Researcher: The target is the SbsA Ig-like domain-containing protein from Chloroflexus.

Target sequence: MNVKALQRGFWLSFWSVVIYMIVRGALIPARLRHPRITSLSGIEPMYAMLSWGYGPGSRPVNVIFDVQFAGGAQGSVTVDGEALEAEVPLIGKAQPGESYTITATLVYRQLGRAFTRQMQVSAQIE

Starting minibinder sequence: GIAIYKWIYPNKRGEEVVLIIVRDSRGNEVIGVNITSSGEVKIPPLAKEERLKRKADRRLRERIERIARDRRLSLRERADRIVEELVRVFMQ

In silico complex, binder last:
């Protein structure tokens, strides 16, 4: 076996693994990271300022955020996959420090197929 | 990116209404939809880019009005379906 054949075998294997890892990473649906309400503003309507990020992978086409405060205030916003923040207009009034729940429905389209992922986070405005 | 906002408030007669607003990435309102539980619907005409939007506006208006007038559905259900239509038009 000659050195050139061994080098070709190594590089084929190496680039095959690299290509596989790139393709696999591109098909991972990116997870929503740390969705949170950072502040409340406005009076009628009151707005909850929502912020989030994404992990590695392909982003959703759109995300539906439903926000529910313990005191009864609620709101919804739908954003595209490029957004990292949004204003959520509320029905009702929320108090600083009030507990809330964010339900996010992430809508993906990959290889012509549509699917969703849902997550829920509860926290308090600091 | 494009955002679709939805909120519910009482009108002057105490009737619940839903307002749905689509905003572009610059914050400009692209379309607004106001619907009531009784099936009334108000959609102001789109102000700009009239050729393509005018044709799509008519079909979109007809679909939204049909959904808004479907009294078999609750106001919340009608609003959710209208948001789905707006996602289809503006986010896909």
């Amino acid at each position: 076996m000659n050195v050139k054949a061994l080098q070709r075998g190594f590089w084929l294997s190496f680039w095959s693994v690299v290509i596989y890892m790139i393709v696999r990473g591109a098909l991972i649906p990116a997870r929503l990271r740390h969705p949170r309400i950072t502040s409340l503003s406005g009076i009628e309507p009151m707005y909850a300022m929502l912020s989030w990020g994404y992990g590695p992978g392909s982003r959703p086409v759109n995300v539906i955020f439903d926000v529910q405060f313990a005191g009864g205030a609620q709101g919804s916003v739908t954003v595209d996959g490029e957004a990292l923040e949004a204003e959520v207009p509320l029905i009702g009034k929320a108090q600083p420090g009030e507990s809330y729940t964010i339900t996010a429905t992430l809508v993906y389209r990959q290889l012509g197929r549509a699917f969703t992922r849902q997550m829920q986070v509860s926290a308090q405005i600091e | 990116g494009i955002a679709i906002y939805k909120w519910i408030y009482p009108n002057k007669r105490g009737e619940e209404v839903v307002l749905i607003i689509v905003r572009d990435s610059r914050g400009n309102e692209v379309i607004g939809v106001n619907i009531t539980s009784s099936g009334e619907v108000k959609i102001p005409p789109l102000a700009k880019e009239e050729r393509l939007k005018r044709k799509a506006d008519r079909r979109l208006r007809e679909r939204i009005e049909r959904i808004a007038r479907d009294r078999r559905l609750s106001l919340r259900e009608r609003a959710d379906r209208i948001v789905e239509e707006l996602v289809r038009v503006f986010m896909q």

Modeller: All structures and binding effects here are computed predictions, with no binder made or measured.

Researcher: The first step is p.Met91Tyr. This binder loop methionine rests against the target's Asn62, Thr78 and Val79. What happens with a ring there?

Modeller: The modelled interface deteriorates, so the starting design remains the template, the best design so far. No reliable bound arrangement emerges. A flexible methionine may follow this strand surface more closely than a rigid tyrosine can.

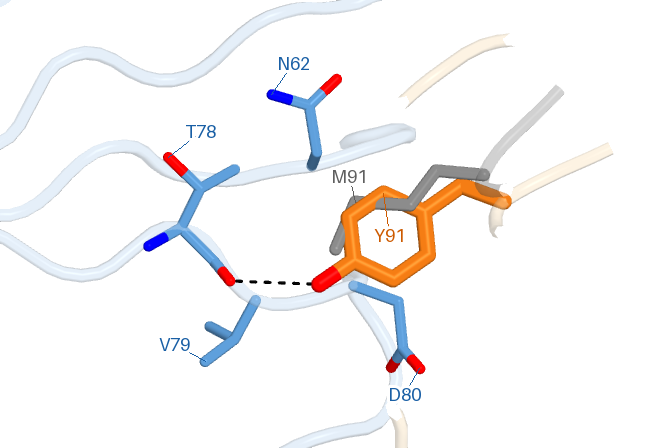
Binder edit p.Met91Tyr, with the old side chain gray, the new one orange, and target Asn62, Thr78, Val79 and Asp80 blue. Here and below, any dashes link polar atoms that lie close in one sampled model; some don't hold up in repeat predictions, and the text doesn't count them.

Researcher: What about p.Ala3Ser, p.Ile4Ser and p.Arg23Lys together? In the binder's first strand, Ala3 grazes target Val77, Thr78 and Val79, and Ile4 shares a backbone hydrogen bond with Thr78. In its second strand, Arg23 forms a salt bridge with target Glu87.

Modeller: This variant is predicted to bind far worse, and its placement is uncertain. The serines may weaken the strand that pairs with the target, but their effects cannot be separated from the lysine's.

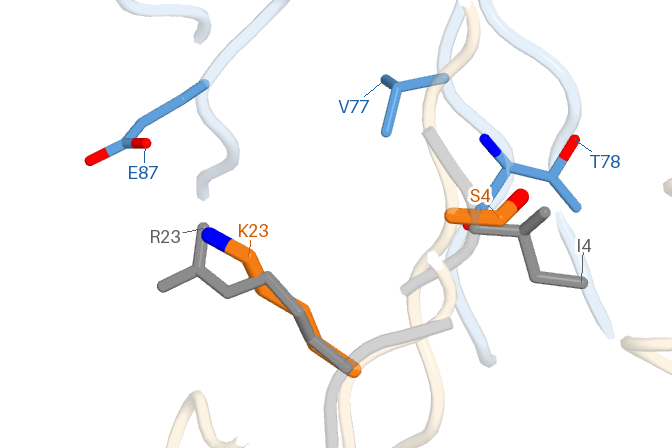
Edits p.Ile4Ser and p.Arg23Lys, overlaid on the earlier pose, with target Val77, Thr78 and Glu87.

Researcher: Binder Lys6, in the first strand, only brushes target Ser76 and Pro89. How does p.Lys6Gly fare?

Modeller: Predicted binding is worse, with no dependable pose. Glycine may loosen the strand, or the lysine side chain may matter more than its faint contacts suggest.

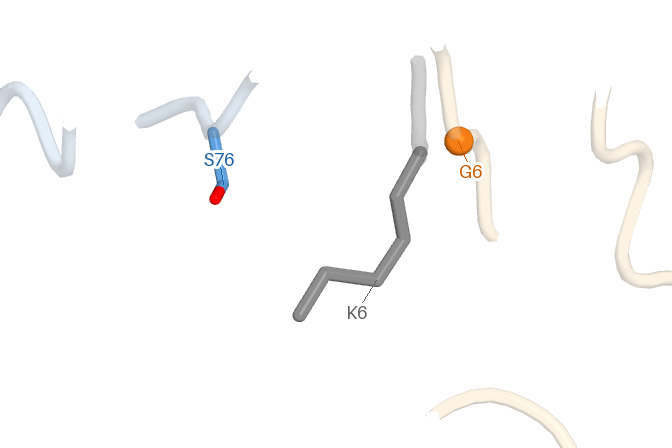
Edit p.Lys6Gly beside target Ser76.

Researcher: And p.Lys6Gln, at that same lightly touching position?

Modeller: The modelled interface deteriorates here too, and the binder finds no clear seat. Glutamine suits strands, so glycine's flexibility cannot explain both results. Both edits remove a positive charge, which may matter, although the contacts show no partner for it.

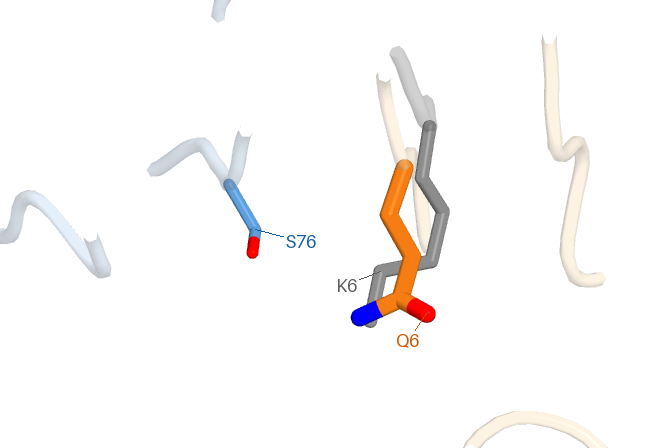
Edit p.Lys6Gln beside target Ser76.

Researcher: The next step is p.Ile4Tyr, where the binder's backbone bonds to that of target Thr78.

Modeller: It is predicted to bind far worse and cannot be placed with confidence. Tyrosine has the same backbone groups, so the side chain is the likely cause. Its bulk may disturb how the strand sits.

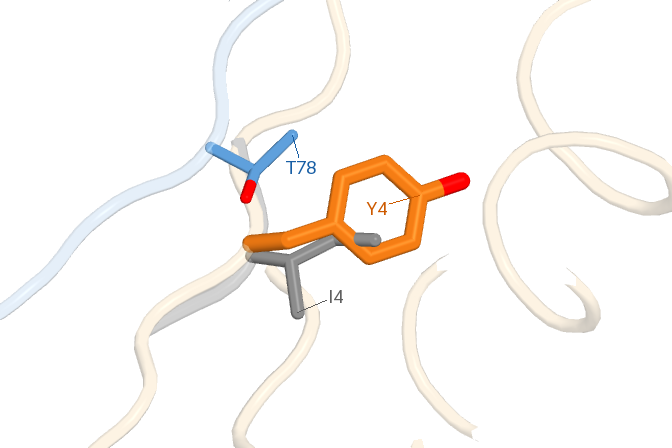
Edit p.Ile4Tyr next to target Thr78.

Researcher: Binder Tyr5, also in the first strand, lies against target Val77, Glu87 and Pro89. What does p.Tyr5His do?

Modeller: The design is predicted to bind worse. Histidine keeps the packing with Val77 and Pro89 but loses that with Glu87. A smaller, more polar ring probably covers this partly hydrophobic patch less well.

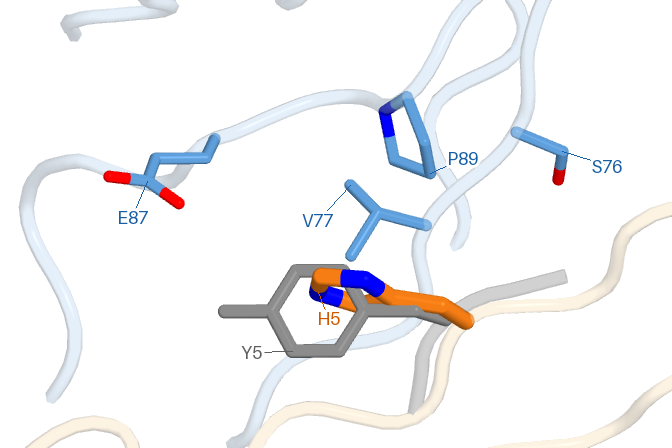
Edit p.Tyr5His among target Ser76, Val77, Glu87 and Pro89.

Researcher: Further along that strand, binder Ile8 touches Ile91 in a target loop. What comes of p.Ile8Trp?

Modeller: The modelled interface improves, and Trp8 enters the template. It meets the same target residue, Ile91, so the gain may come from a broad ring covering more of that hydrophobic side chain.

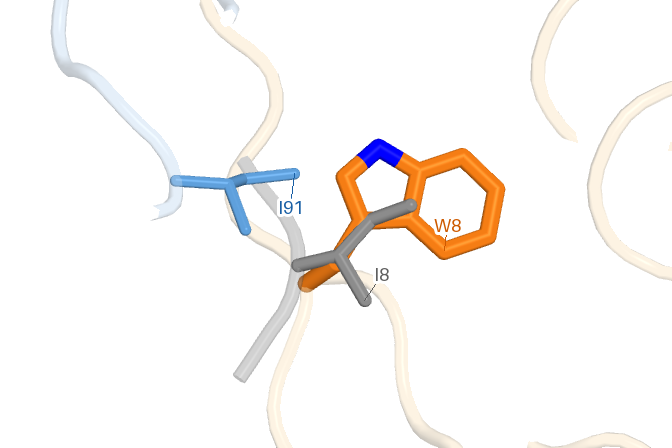
Edit p.Ile8Trp with target Ile91.

Researcher: Now p.Tyr5Ile comes with p.Val87Tyr. In this template, binder Tyr5 contacts target Val77 and Pro89, while Val87, in the binder's second helix, contacts target Asn62.

Modeller: Predicted binding is much worse, and no trustworthy pose remains. Losing the ring at position 5 could leave a gap, and adding one at 87 could cause crowding. Either or both may be responsible.

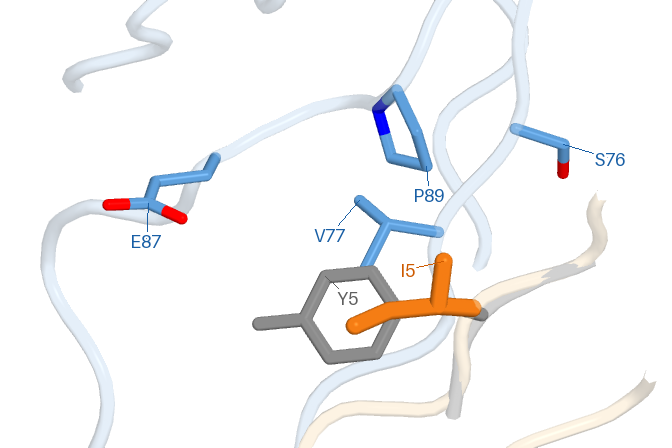
Edit p.Tyr5Ile, overlaid on the earlier pose, with target Ser76, Val77, Glu87 and Pro89.

Researcher: What of p.Trp8Phe, p.Leu73Glu and p.Met91Glu? Binder Trp8 touches target Ile91, binder Leu73 sits in a loop without lasting target contact, and binder Met91 lies on target Asn62, Thr78, Val79 and Asp80.

Modeller: The modelled interface deteriorates sharply, leaving the bound position unresolved. Glutamate at 91 would put a negative charge near target Asp80 and hydrophobic Val79. That is a plausible cost, though the other edits may contribute.

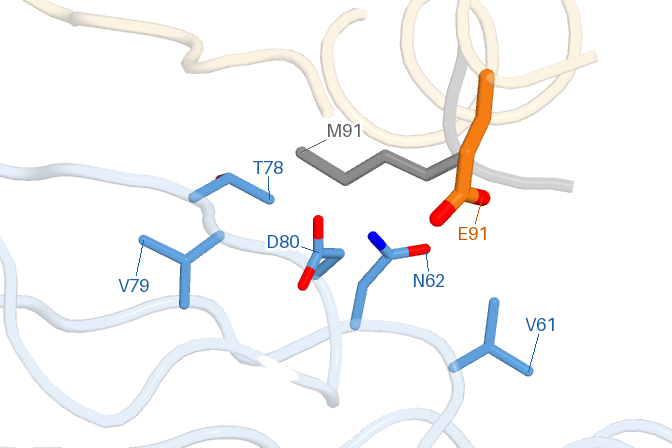
Edit p.Met91Glu near target Val61, Asn62, Thr78, Val79 and Asp80.

Researcher: Another step combines p.Trp8Ile, p.Glu16Leu and p.Ser38Asp. Binder Trp8 leans on target Ile91, while the binder's second-strand Glu16 and loop Ser38 have no consistent target partner.

Modeller: This one is predicted to bind worse, so the template stands. Binder Ile8 only skims target Ile91, which binder Trp7 now contacts, and neither Leu16 nor Asp38 engages the target. Reduced coverage at position 8 would fit the earlier gain from tryptophan, but this step does not isolate it.

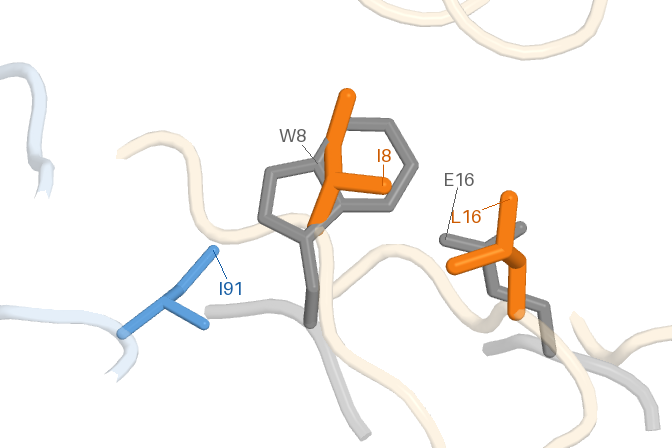
Edits p.Trp8Ile and p.Glu16Leu with target Ile91.

Researcher: How about p.Ile2Val, p.Ile4Leu and p.Tyr5Phe? The backbone of binder loop residue Ile2 hydrogen-bonds to target Asp80, Ile4 pairs with target Thr78, and Tyr5 covers target Val77 and Pro89.

Modeller: Although each swap is conservative, the variant is predicted to bind far worse, with no convincing placement. This stretch may depend on exact side-chain shapes, but no single edit can be blamed.

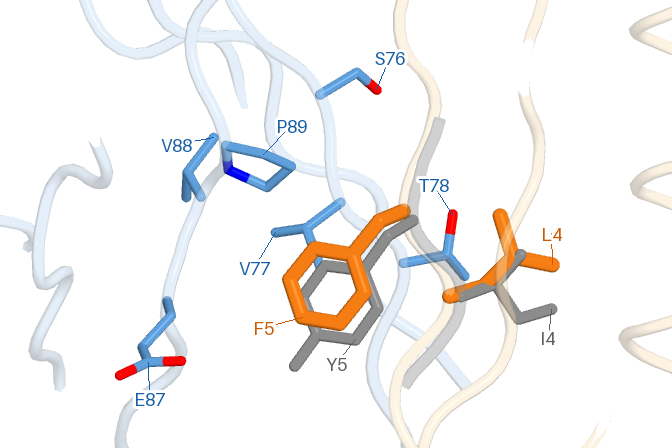
Edits p.Tyr5Phe and p.Ile4Leu with target Ser76, Val77, Thr78, Glu87, Val88 and Pro89.

Researcher: Binder Tyr9 belongs to the first strand and makes no regular contact with the target. What follows from p.Tyr9Glu?

Modeller: A large deterioration of the modelled interface, and an uncertain pose. Target contacts do not explain it. The tyrosine may support the binder's own fold in a way that a charged glutamate cannot.

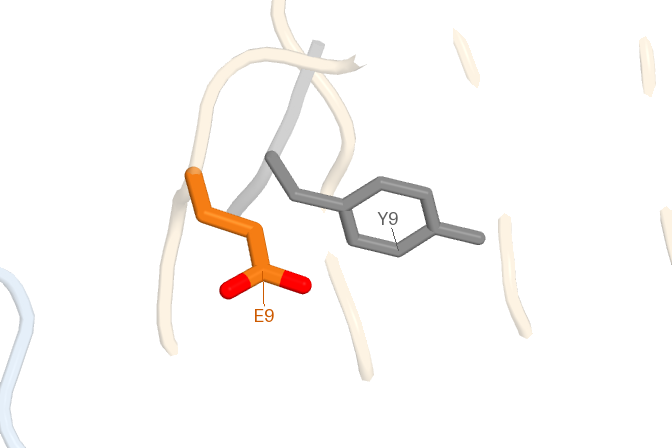
Edit p.Tyr9Glu, with no target residue near enough to draw.

Researcher: Next is p.Ile4Val, again at the binder residue paired with target Thr78.

Modeller: Predicted binding is far worse, and the binder has no well-defined position. Valine favors strands and is just one carbon smaller, so the backbone bond does not account for this. Since the larger tyrosine also fares badly, isoleucine's particular size and shape seem to matter.

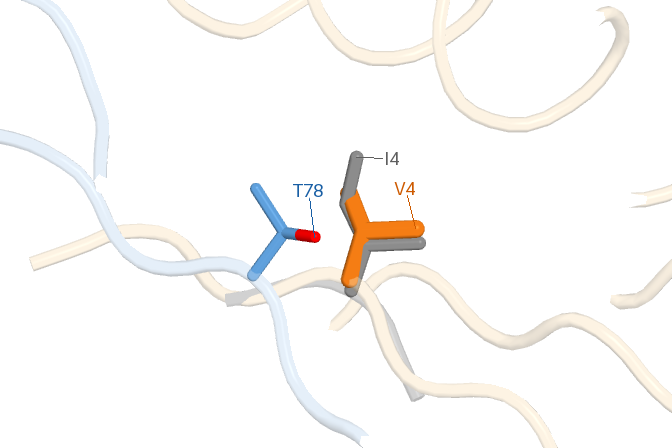
Edit p.Ile4Val next to target Thr78.

Researcher: At the binder's tip, Gly1 lightly touches target Asp80. Does p.Gly1Tyr change anything?

Modeller: The modelled interface holds about level, and the template keeps glycine. The tyrosine reaches target Glu82 and Ala83, but packing from a presumably mobile chain end may be worth little.

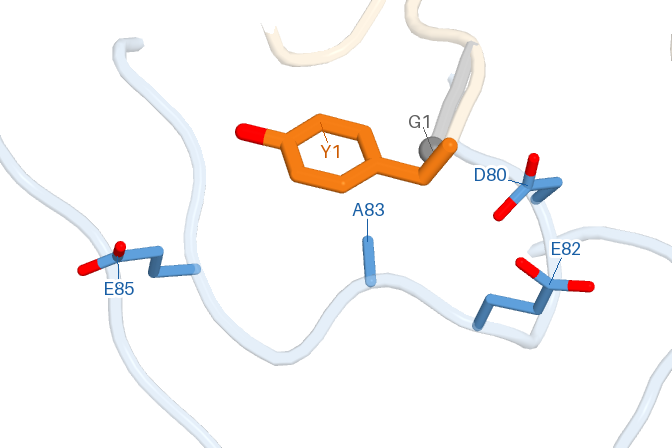
Edit p.Gly1Tyr near target Asp80, Glu82, Ala83 and Glu85.

Researcher: What about p.Lys12Glu with p.Ser37Pro? Both positions are in binder loops and lack persistent target contacts.

Modeller: The pair is predicted to bind better, and both edits join the template. Neither new residue settles against the target, so the contacts offer no explanation. Proline might stiffen its loop, or the charge reversal might help at a distance.

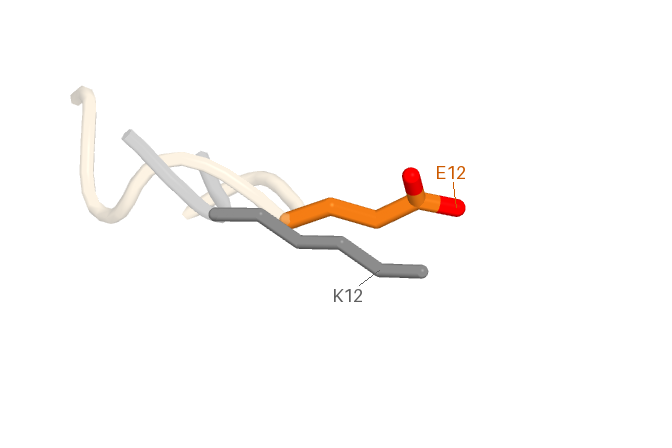
Edit p.Lys12Glu, with no target residue close enough to show.

Researcher: Then come p.Ile4Trp, p.Trp7Ile and p.Met91Asn. Binder Ile4 pairs with target Thr78, first-strand Trp7 rests on target Pro45, and Met91 spans target Asn62, Thr78, Val79 and Asp80.

Modeller: The modelled interface deteriorates greatly, and no credible pose emerges. Single edits already show positions 4 and 91 to be sensitive, so both are suspects, and losing the ring at 7 may add to the cost.

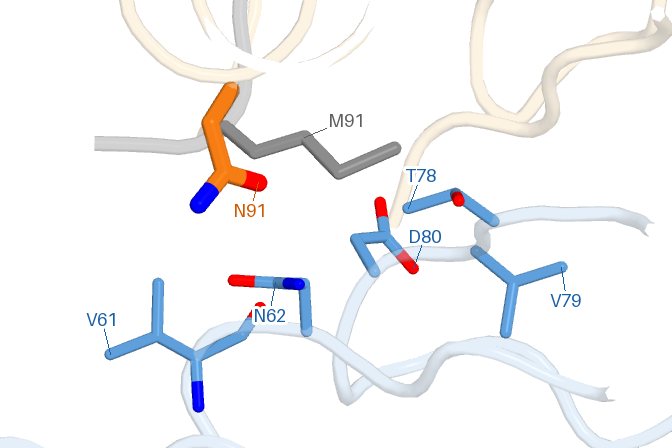
Edit p.Met91Asn, overlaid on the earlier pose, with target Val61, Asn62, Thr78, Val79 and Asp80.

Researcher: How do p.Gly1Ala, p.Tyr5Arg and p.Arg76Val fare? Binder Gly1 grazes target Asp80 and Ala83, Tyr5 sits on target Val77 and Pro89, and Arg76, in the binder's second helix, has no stable target contact.

Modeller: Together they are predicted to bind worse. Binder Ala1 packs against target Glu82 and Ala83. Binder Arg5 forms a salt bridge with target Glu87, while binder Arg23 loses its own. The design seems to trade one bridge for another while giving up the tyrosine's packing, though the other edits may also count.

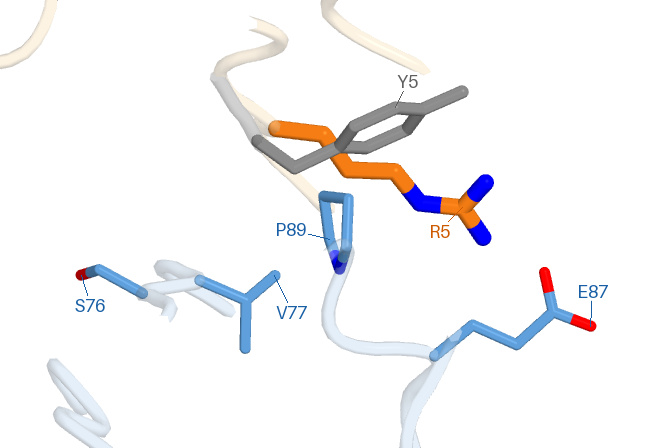
Edit p.Tyr5Arg among target Ser76, Val77, Glu87 and Pro89.

Researcher: And p.Trp7Phe alone, where the binder's tryptophan meets Pro45 in a target loop?

Modeller: The modelled interface improves, and Phe7 is carried forward. It contacts target Pro45, Tyr47 and Pro89, and binder Tyr5 gains a hydrogen bond to target Glu87. Proline and tyrosine rings make good partners for an aromatic side chain, and the smaller phenylalanine probably fits among them more easily.

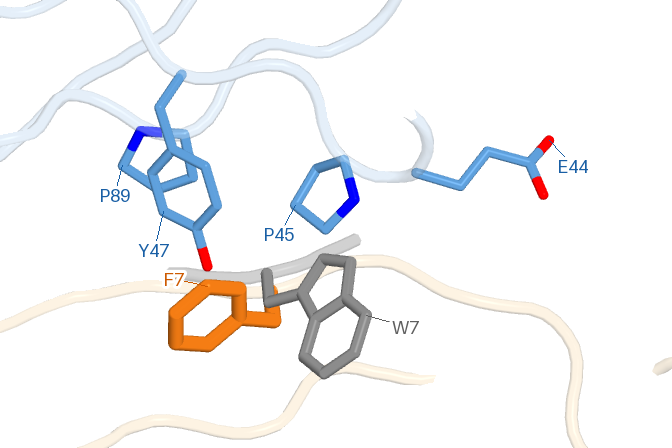
Edit p.Trp7Phe with target Glu44, Pro45, Tyr47 and Pro89.

Researcher: Now p.Trp8Ile and p.Glu16Leu appear with p.Asp57Asn. Binder Trp8 lies on target Ile91, while Glu16 and Asp57, the latter in the binder's first helix, have no sustained target contact.

Modeller: This variant is predicted to bind better and becomes the template. Binder Ile8 packs against target Gln74 and shares a backbone hydrogen bond with it, and Leu16 rests on target Gly72. Binder Lys6 gains backbone pairing with target Ser76, Tyr5 reaches target Tyr47, and Phe7 reaches target Ile91. In exchange, binder Ile2 loses its bonds to target Asp80, and Met91 leaves target Asn62.

The strand pairing thus extends toward Gln74, which probably outweighs the losses. The same edits at 8 and 16 were part of an earlier setback, so the difference may lie in the updated template, perhaps Phe7, or in the different third edit.

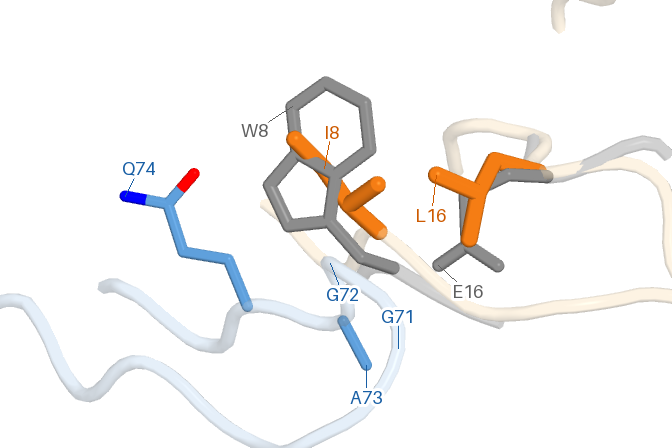
Edits p.Trp8Ile and p.Glu16Leu, with the old binder overlaid on the new pose, beside target Gly71, Gly72, Ala73 and Gln74.

Researcher: Which design is best overall?

Modeller: This last template, which has a confidently modelled interface and is predicted to bind far better than the start. It carries p.Trp7Phe, p.Lys12Glu, p.Glu16Leu, p.Ser37Pro and p.Asp57Asn, with position 8 back to isoleucine.

Final sequence: GIAIYKFIYPNERGELVVLIIVRDSRGNEVIGVNITPSGEVKIPPLAKEERLKRKANRRLRERIERIARDRRLSLRERADRIVEELVRVFMQ

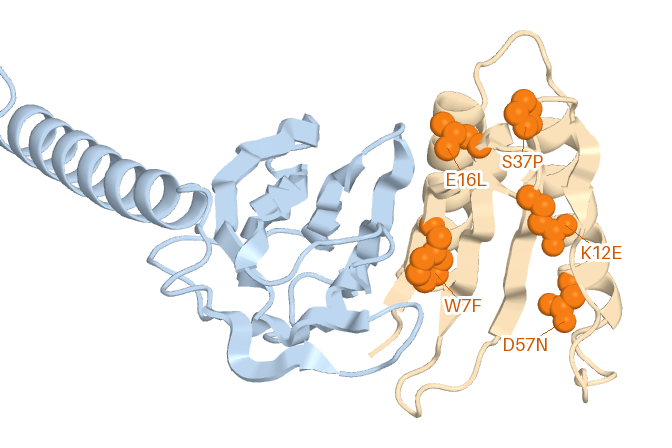
The whole final complex, with the target pale blue, the binder pale orange, and side chains that differ from the start as orange spheres.

Researcher: So what does this target want from a binder?

Modeller: The predictions favor a binder strand paired with a target strand, with the backbones of binder Ile4, Lys6 and Ile8 bonded to target Thr78, Ser76 and Gln74. Side chains matter even there, with isoleucine preferred at 4 and lysine at 6. Position 8 appears to depend on context: tryptophan suits contact with target Ile91, while isoleucine serves in the extended pairing.

They also favor two aromatic side chains on that strand. Tyrosine at 5 covers target Tyr47, Val77 and Pro89 and hydrogen-bonds to Glu87, and phenylalanine at 7 fits against target Pro45, Pro89 and Ile91. Around them, the binder's flexible Met91 lies on target Thr78 and Val79, and its Leu16 on target Gly72. Binder Arg23 hydrogen-bonds to target Tyr47, and binder Arg76 to target Gln74 and the Gly72 backbone, although no step isolates positions 16, 23 or 76.

The predictions argue against resizing binder Ile4, replacing Tyr5 or Lys6, putting a rigid ring at 91, or swapping Tyr9 for an acid. Extra packing at the binder's tip brings no clear predicted gain.